Q: The target is 2-methoxy-6-polyprenyl-1,4-benzoquinol methylase, mitochondrial, from Bacillales.

Target sequence: MGKLFAKWYDFFMNPLEKTAFKALRKKLLSNATGSVLEIGSGTGVNFPFYIEAKSVTAIEPSQYMLKNSVSKIQQATVPIEVIQAGAEQLPFPDHSFDCVVATLVFCTILDRDKAMIEIKRVCKPDGQILLFEHVRMDNRFLSHLQDFFTPIWKKICDGCCLNRETLKLLIDHNLKIINVEKHYQGLFLLIEARNVPENK

Starting minibinder: SKLREEYKALLKEFKAFIAEMKEIVKTANKEDEDEELKQDARELYKEYKKHMKKQKKEMMEEVKEDEKEEAKEKKQ

Co-folded model of the target and the binder:
């Protein structure tokens, strides 16, 4: 099962990252300015797409993933530093960053509420929060694909990549939603929000 | 071999996924959807076809190696 799962995962995800996600990451990250914090940098797929940022500080809890991001740091046109840390306890002072970025990472965070509290703490008042996430969707694209899939695809859509709870999480934590772009008929969202200056 | 049959079944699923992608592209073109969505769908479909061809080649090489190892183990 592990080998077959890996083949199916590579089949599904590789073309998405090479085409669809590249364009979405470019669109989202070109708007990141000032001192930027990236949550869950992985192998550094975002690093080449930062254009207007003064600097990027990225956190990644996996030492293995962090080590494999070095080549992407070399492709970046802005200064990037990667620190081993988890999102639930950020090793930064209050109000340290102008912008916080998270892409395809919230399904991997164990305590999303605690992570959001930390994100709001380290983000400056009225600071920018940029997200690119999976959502669970009842749409034509997803419905058609689900009719033909193995349990692995269903697990990806229903289990790991939570539905609309990302938007609910932002609203519950009193973030000001500025823009939401739906891509691939709502399977993926690009979200721009602002950190509210009072009481969060 | 067992691996050959497992990969044959998996490739059938890949082909079914790509056929569905083809229908999605046809629907997007016909319904006069957003031009960016139409272009993204076409590019994604082309990339899935390309990647499946590459992955199929790799999977068949893995099957050949697995069958060679099975033959060696049976002679021992």

All structures and effects on binding here are computed by a model, not measured. How does the binder substitution L44F fare?

A: It ranks far worse than the starting design. L44, in the binder's second helix, rests against the target's P15 and L16. With phenylalanine there, the model cannot place the binder reliably, perhaps because the rigid ring fits this spot poorly.

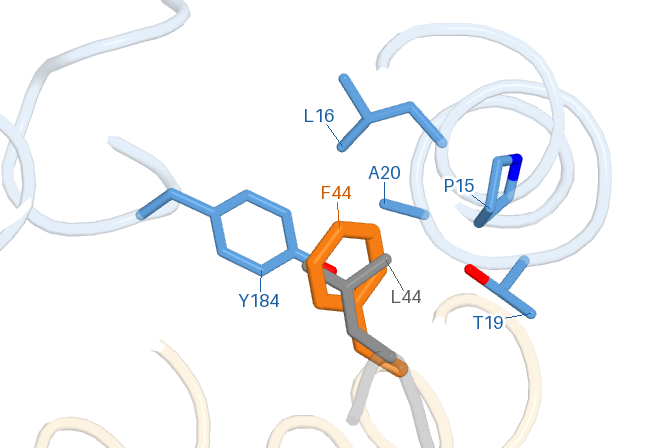
L44F on the earlier pose, with the old side chain gray, the new one orange and target residues, including P15 and L16, blue. In every panel, a dashed line is a polar contact in that particular model; a bond that most other predictions lack is treated as absent in the text.

Q: What about E62Q, further along that helix?

A: This variant is inferior by the score. E62 forms salt bridges with the target's K3 and K7. Glutamine has a similar size but no charge, and the binder's placement becomes uncertain, suggesting that the charge matters.

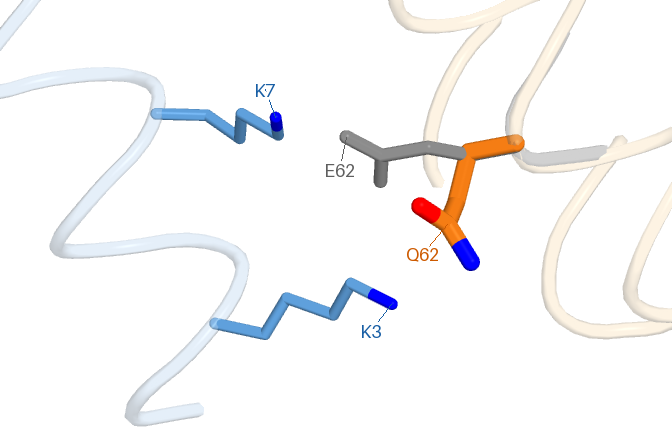
E62Q on the earlier pose, beside target K3 and K7.

Q: And F14R, in the first helix?

A: It ranks far worse. F14 lies against the target's W8 and F11, and the variant has no dependable predicted arrangement. A charged arginine is probably a poor partner for those aromatic rings.

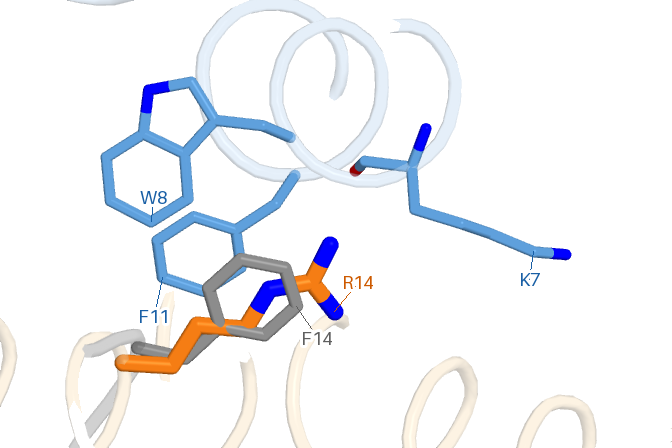
F14R on the earlier pose, with target K7, W8 and F11.

Q: What does D32V do in the loop between the helices?

A: It ranks better and becomes the incumbent, the design that subsequent variants build on. D32 has no stable target contact, whereas valine meets the target's F141, plausibly giving that ring a nonpolar partner. Elsewhere, binder I24 and E43 gain contacts with target F148 and T19, respectively, although binder K54 comes near the like-charged target K18.

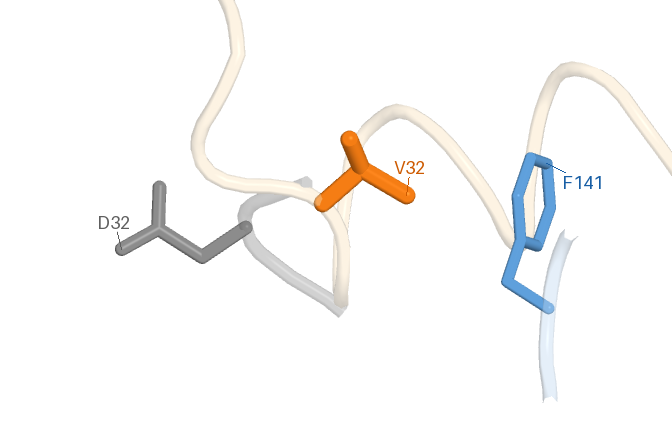
D32V beside target F141, with the old binder laid onto the new pose.

Q: How does L3F/I24M compare?

A: It ranks about level, so the incumbent stays. In the first helix, L3 only grazes the target's K3, and phenylalanine finds no lasting contact. M24 keeps isoleucine's contact with target F148 and adds L145, while binder H51 loses a hydrogen bond to target N14. The substitutions could each be neutral or could offset one another.

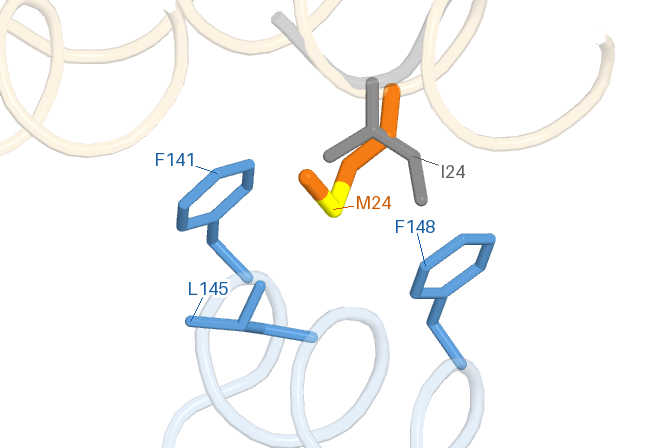
I24M with target F141, L145 and F148.

Q: What happens with L10A?

A: The variant is far inferior by the score. L10, in the first helix, leans on the target's W8. Alanine is presumably too short to cover that broad ring, and the model no longer settles on a placement.

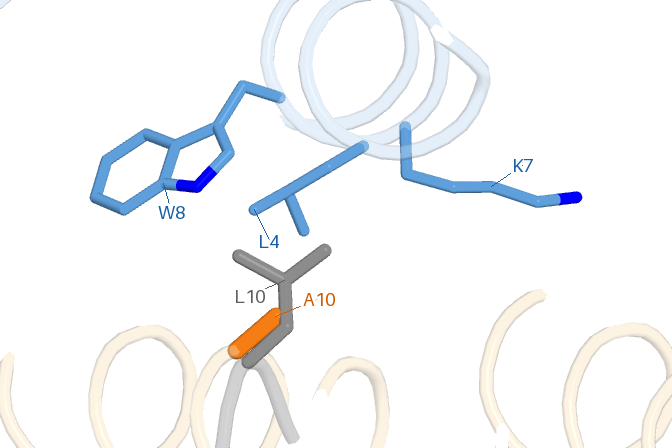
L10A with target L4, K7 and W8.

Q: And F17Q?

A: It ranks far worse. From the first helix, F17 reaches into an aromatic cluster formed by the target's F11, F12, F148 and F149. Glutamine yields no trustworthy complex, likely because a polar amide cannot replace a ring in such hydrophobic surroundings.

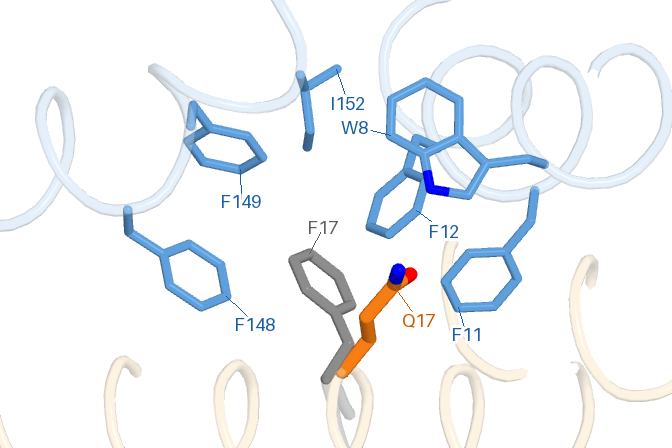
F17Q on the earlier pose, among target F11, F12, F148 and F149.

Q: Where does L44S land?

A: Far below the incumbent in rank. The binder's position becomes uncertain, so there are no new contacts to interpret. Small, polar serine probably cannot supply the nonpolar surface that leucine presents to the target's P15 and L16.

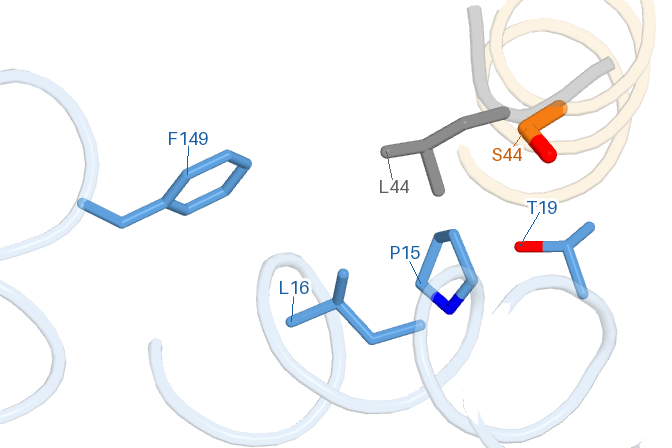
L44S on the earlier pose, near target P15, L16 and T19.

Q: What about Q55I, in the second helix?

A: The score is essentially unchanged, and the substitution is not kept. Q55 hydrogen-bonds to the backbone of target K7 and touches target F11. Isoleucine makes nonpolar contact with both, while binder L10 gains target L4 and binder H51 loses its hydrogen bond to target N14. Added packing may roughly repay the lost bonds.

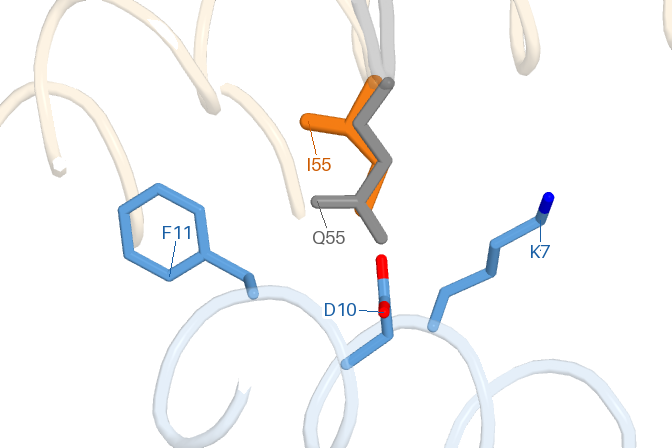
Q55I with target K7, D10 and F11.

Q: How does L44T do?

A: It ranks worse. Threonine hydrogen-bonds to the target's T19 but gives up P15 and L16. Binder F17 and I24 also lose target F148, and binder E43 loses target T19. Together with phenylalanine and serine, this suggests that position 44 needs both leucine's hydrophobicity and something close to its shape.

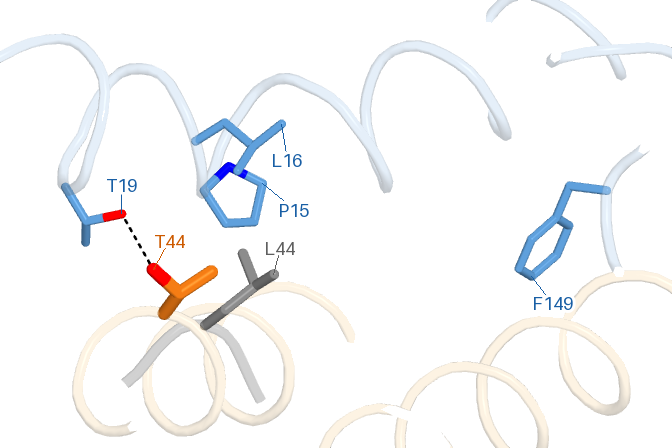
L44T with target P15, L16 and T19.

Q: And Y7G?

A: By the score, it is far inferior. Y7, early in the first helix, sits against the target's L4 and K7, and the glycine variant cannot be positioned with confidence. Glycine removes the side chain and tends to destabilize helices, and either effect could contribute.

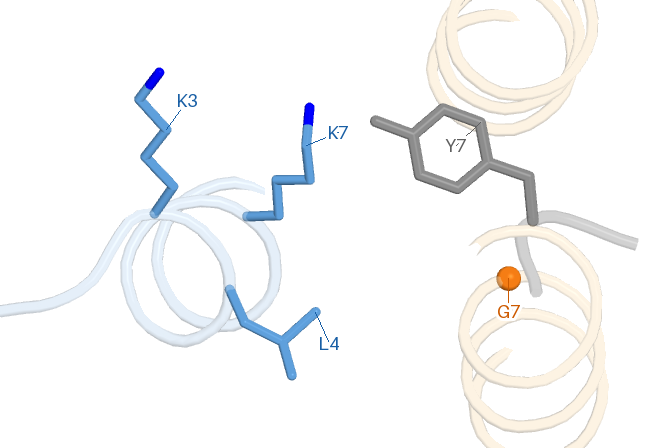
Y7G with target K3, L4 and K7.

Q: What comes of M21F/A41L, one substitution in each helix?

A: The pair is superior by the score and joins D32V in the incumbent. M21 only brushes the target's F148, whereas F21 engages both F148 and F149. A41 has no consistent contact, but leucine reaches the target's F141 and L145. Both larger side chains appear to cover more of this hydrophobic face, though neither can be credited alone.

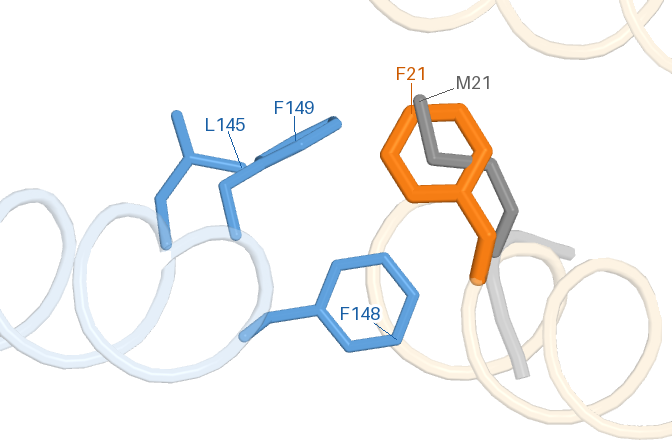
M21F with target L145, F148 and F149.

Q: How about I18L/V32M?

A: That combination ranks worse. I18, in the first helix, touches the target's F11, and leucine loses that contact. M32 still meets target F141, as valine does, but binder L37 loses F141 and binder D40 loses its hydrogen bond to target Y184. Either substitution could be responsible, even though both preserve hydrophobic character.

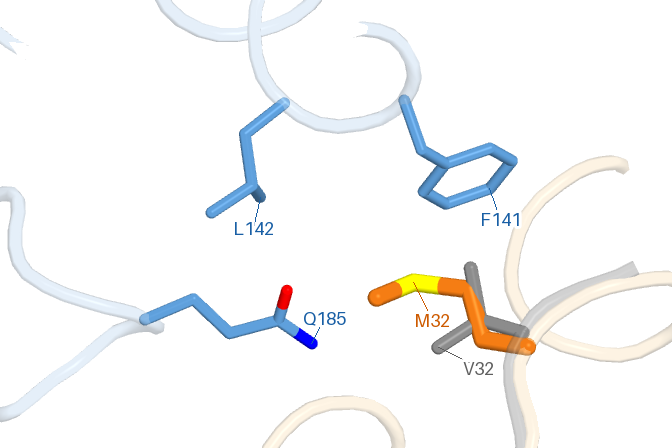
V32M with target F141, L142 and Q185.

Q: What does D40M do?

A: It ranks far better and is carried forward. In the second helix, D40 hydrogen-bonds to the target's Y184, while methionine nestles against both Y184 and the target's A20. A flexible nonpolar chain seems to suit that ring and methyl group better than a carboxylate does.

Nearby changes may contribute too: binder E36 gains a hydrogen bond and packing with target H183, and binder D34 meets target Q185. Binder K54 is no longer close to the like-charged target K18, though binder L37 and E43 lose their respective contacts with target F141 and T19.

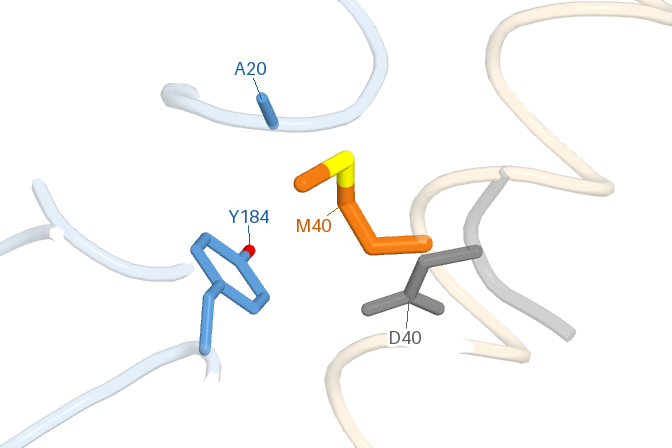
D40M with target A20 and Y184.

Q: And F17I/E20D, both in the first helix?

A: This variant is inferior to the incumbent by the score. Isoleucine retains the target's F11 and F148 but loses F12, F149 and I152, all of which F17 reaches. E20 lies against target F148, while the shorter aspartate has no regular partner. Binder F14 also loses target F12. Thinner coverage of the aromatic cluster probably outweighs gains such as a hydrogen bond from binder H51 to target N14, but the substitutions' effects cannot be separated.

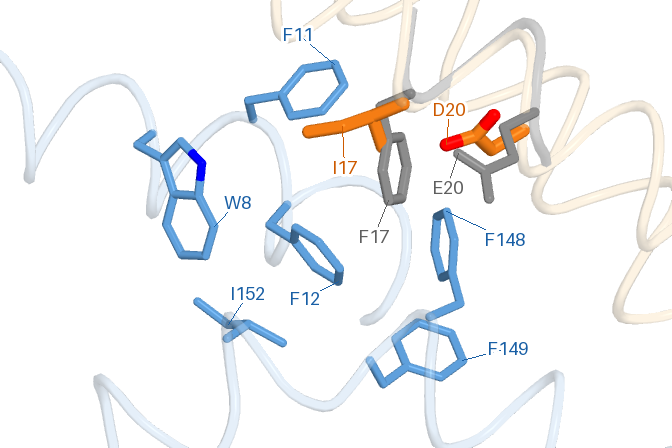
F17I/E20D with target F11, F12, F148, F149 and I152.

Q: Where does V32Y rank?

A: Worse than the incumbent. Tyrosine keeps valine's contact with the target's F141, hydrogen-bonds to that residue's backbone and adds target L142. However, binder I24 loses target F141 and H144, and binder T27 loses F141 too. The bulky ring may make its own contacts at its neighbours' expense.

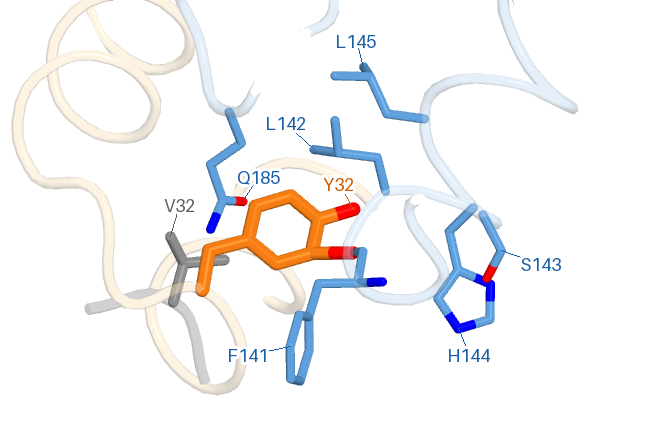
V32Y with target F141, L142 and H144.

Q: What about D34S, also in the loop?

A: It scores about the same and is not retained. Aspartate and serine both touch the target's Q185, suggesting that the charge matters little here. Binder Q55 gains a hydrogen bond to target D10 without evident benefit.

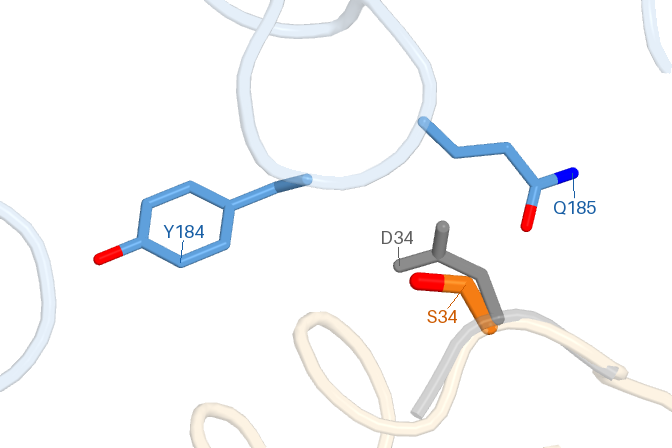
D34S with target Y184 and Q185.

Q: Which design ranks best overall?

A: The one carrying M21F/D32V/D40M/A41L, which ranks far better than the start and has a confidently predicted interface.

Its sequence: SKLREEYKALLKEFKAFIAEFKEIVKTANKEVEDEELKQMLRELYKEYKKHMKKQKKEMMEEVKEDEKEEAKEKKQ

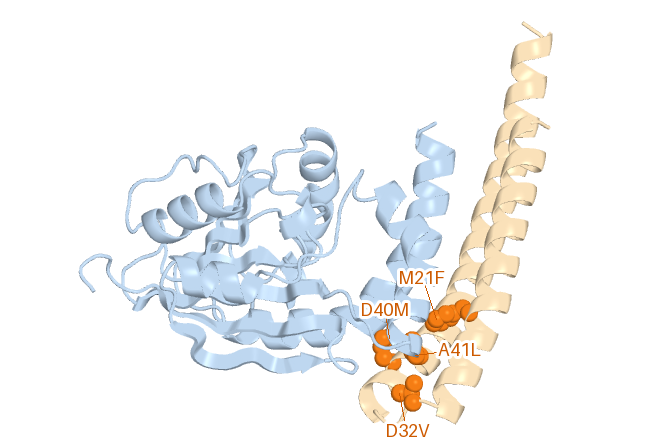
The whole final complex, with the target pale blue, the binder pale orange and the side chains that differ from the start as orange spheres.

Q: What does this target want from a binder?

A: The predictions favor broad hydrophobic coverage by side chains of suitable shape. On the binder's first helix, that means Y7 against target L4 and K7, L10 against target W8, and aromatic rings at 14 and 17 against the target's F11 and F12, with F17 also reaching F148 and F149. On the second helix, they favor leucine at 44 for target P15 and L16, and a negative charge at 62 near target K7.

They also favor nonpolar residues in and around the binder's loop: valine at 32 for target F141, methionine at 40 for target A20 and Y184, and F21 with L41, as a pair, for the target face running from F141 to F149. Binder positions 34 and 55 tolerate the substitutions tried.

The changes to avoid are polar or very small residues at the hydrophobic anchors, a neutral residue at 62, and bulky rings at 32 or 44. An added hydrogen bond is not expected to strengthen binding here if the surrounding packing is lost with it.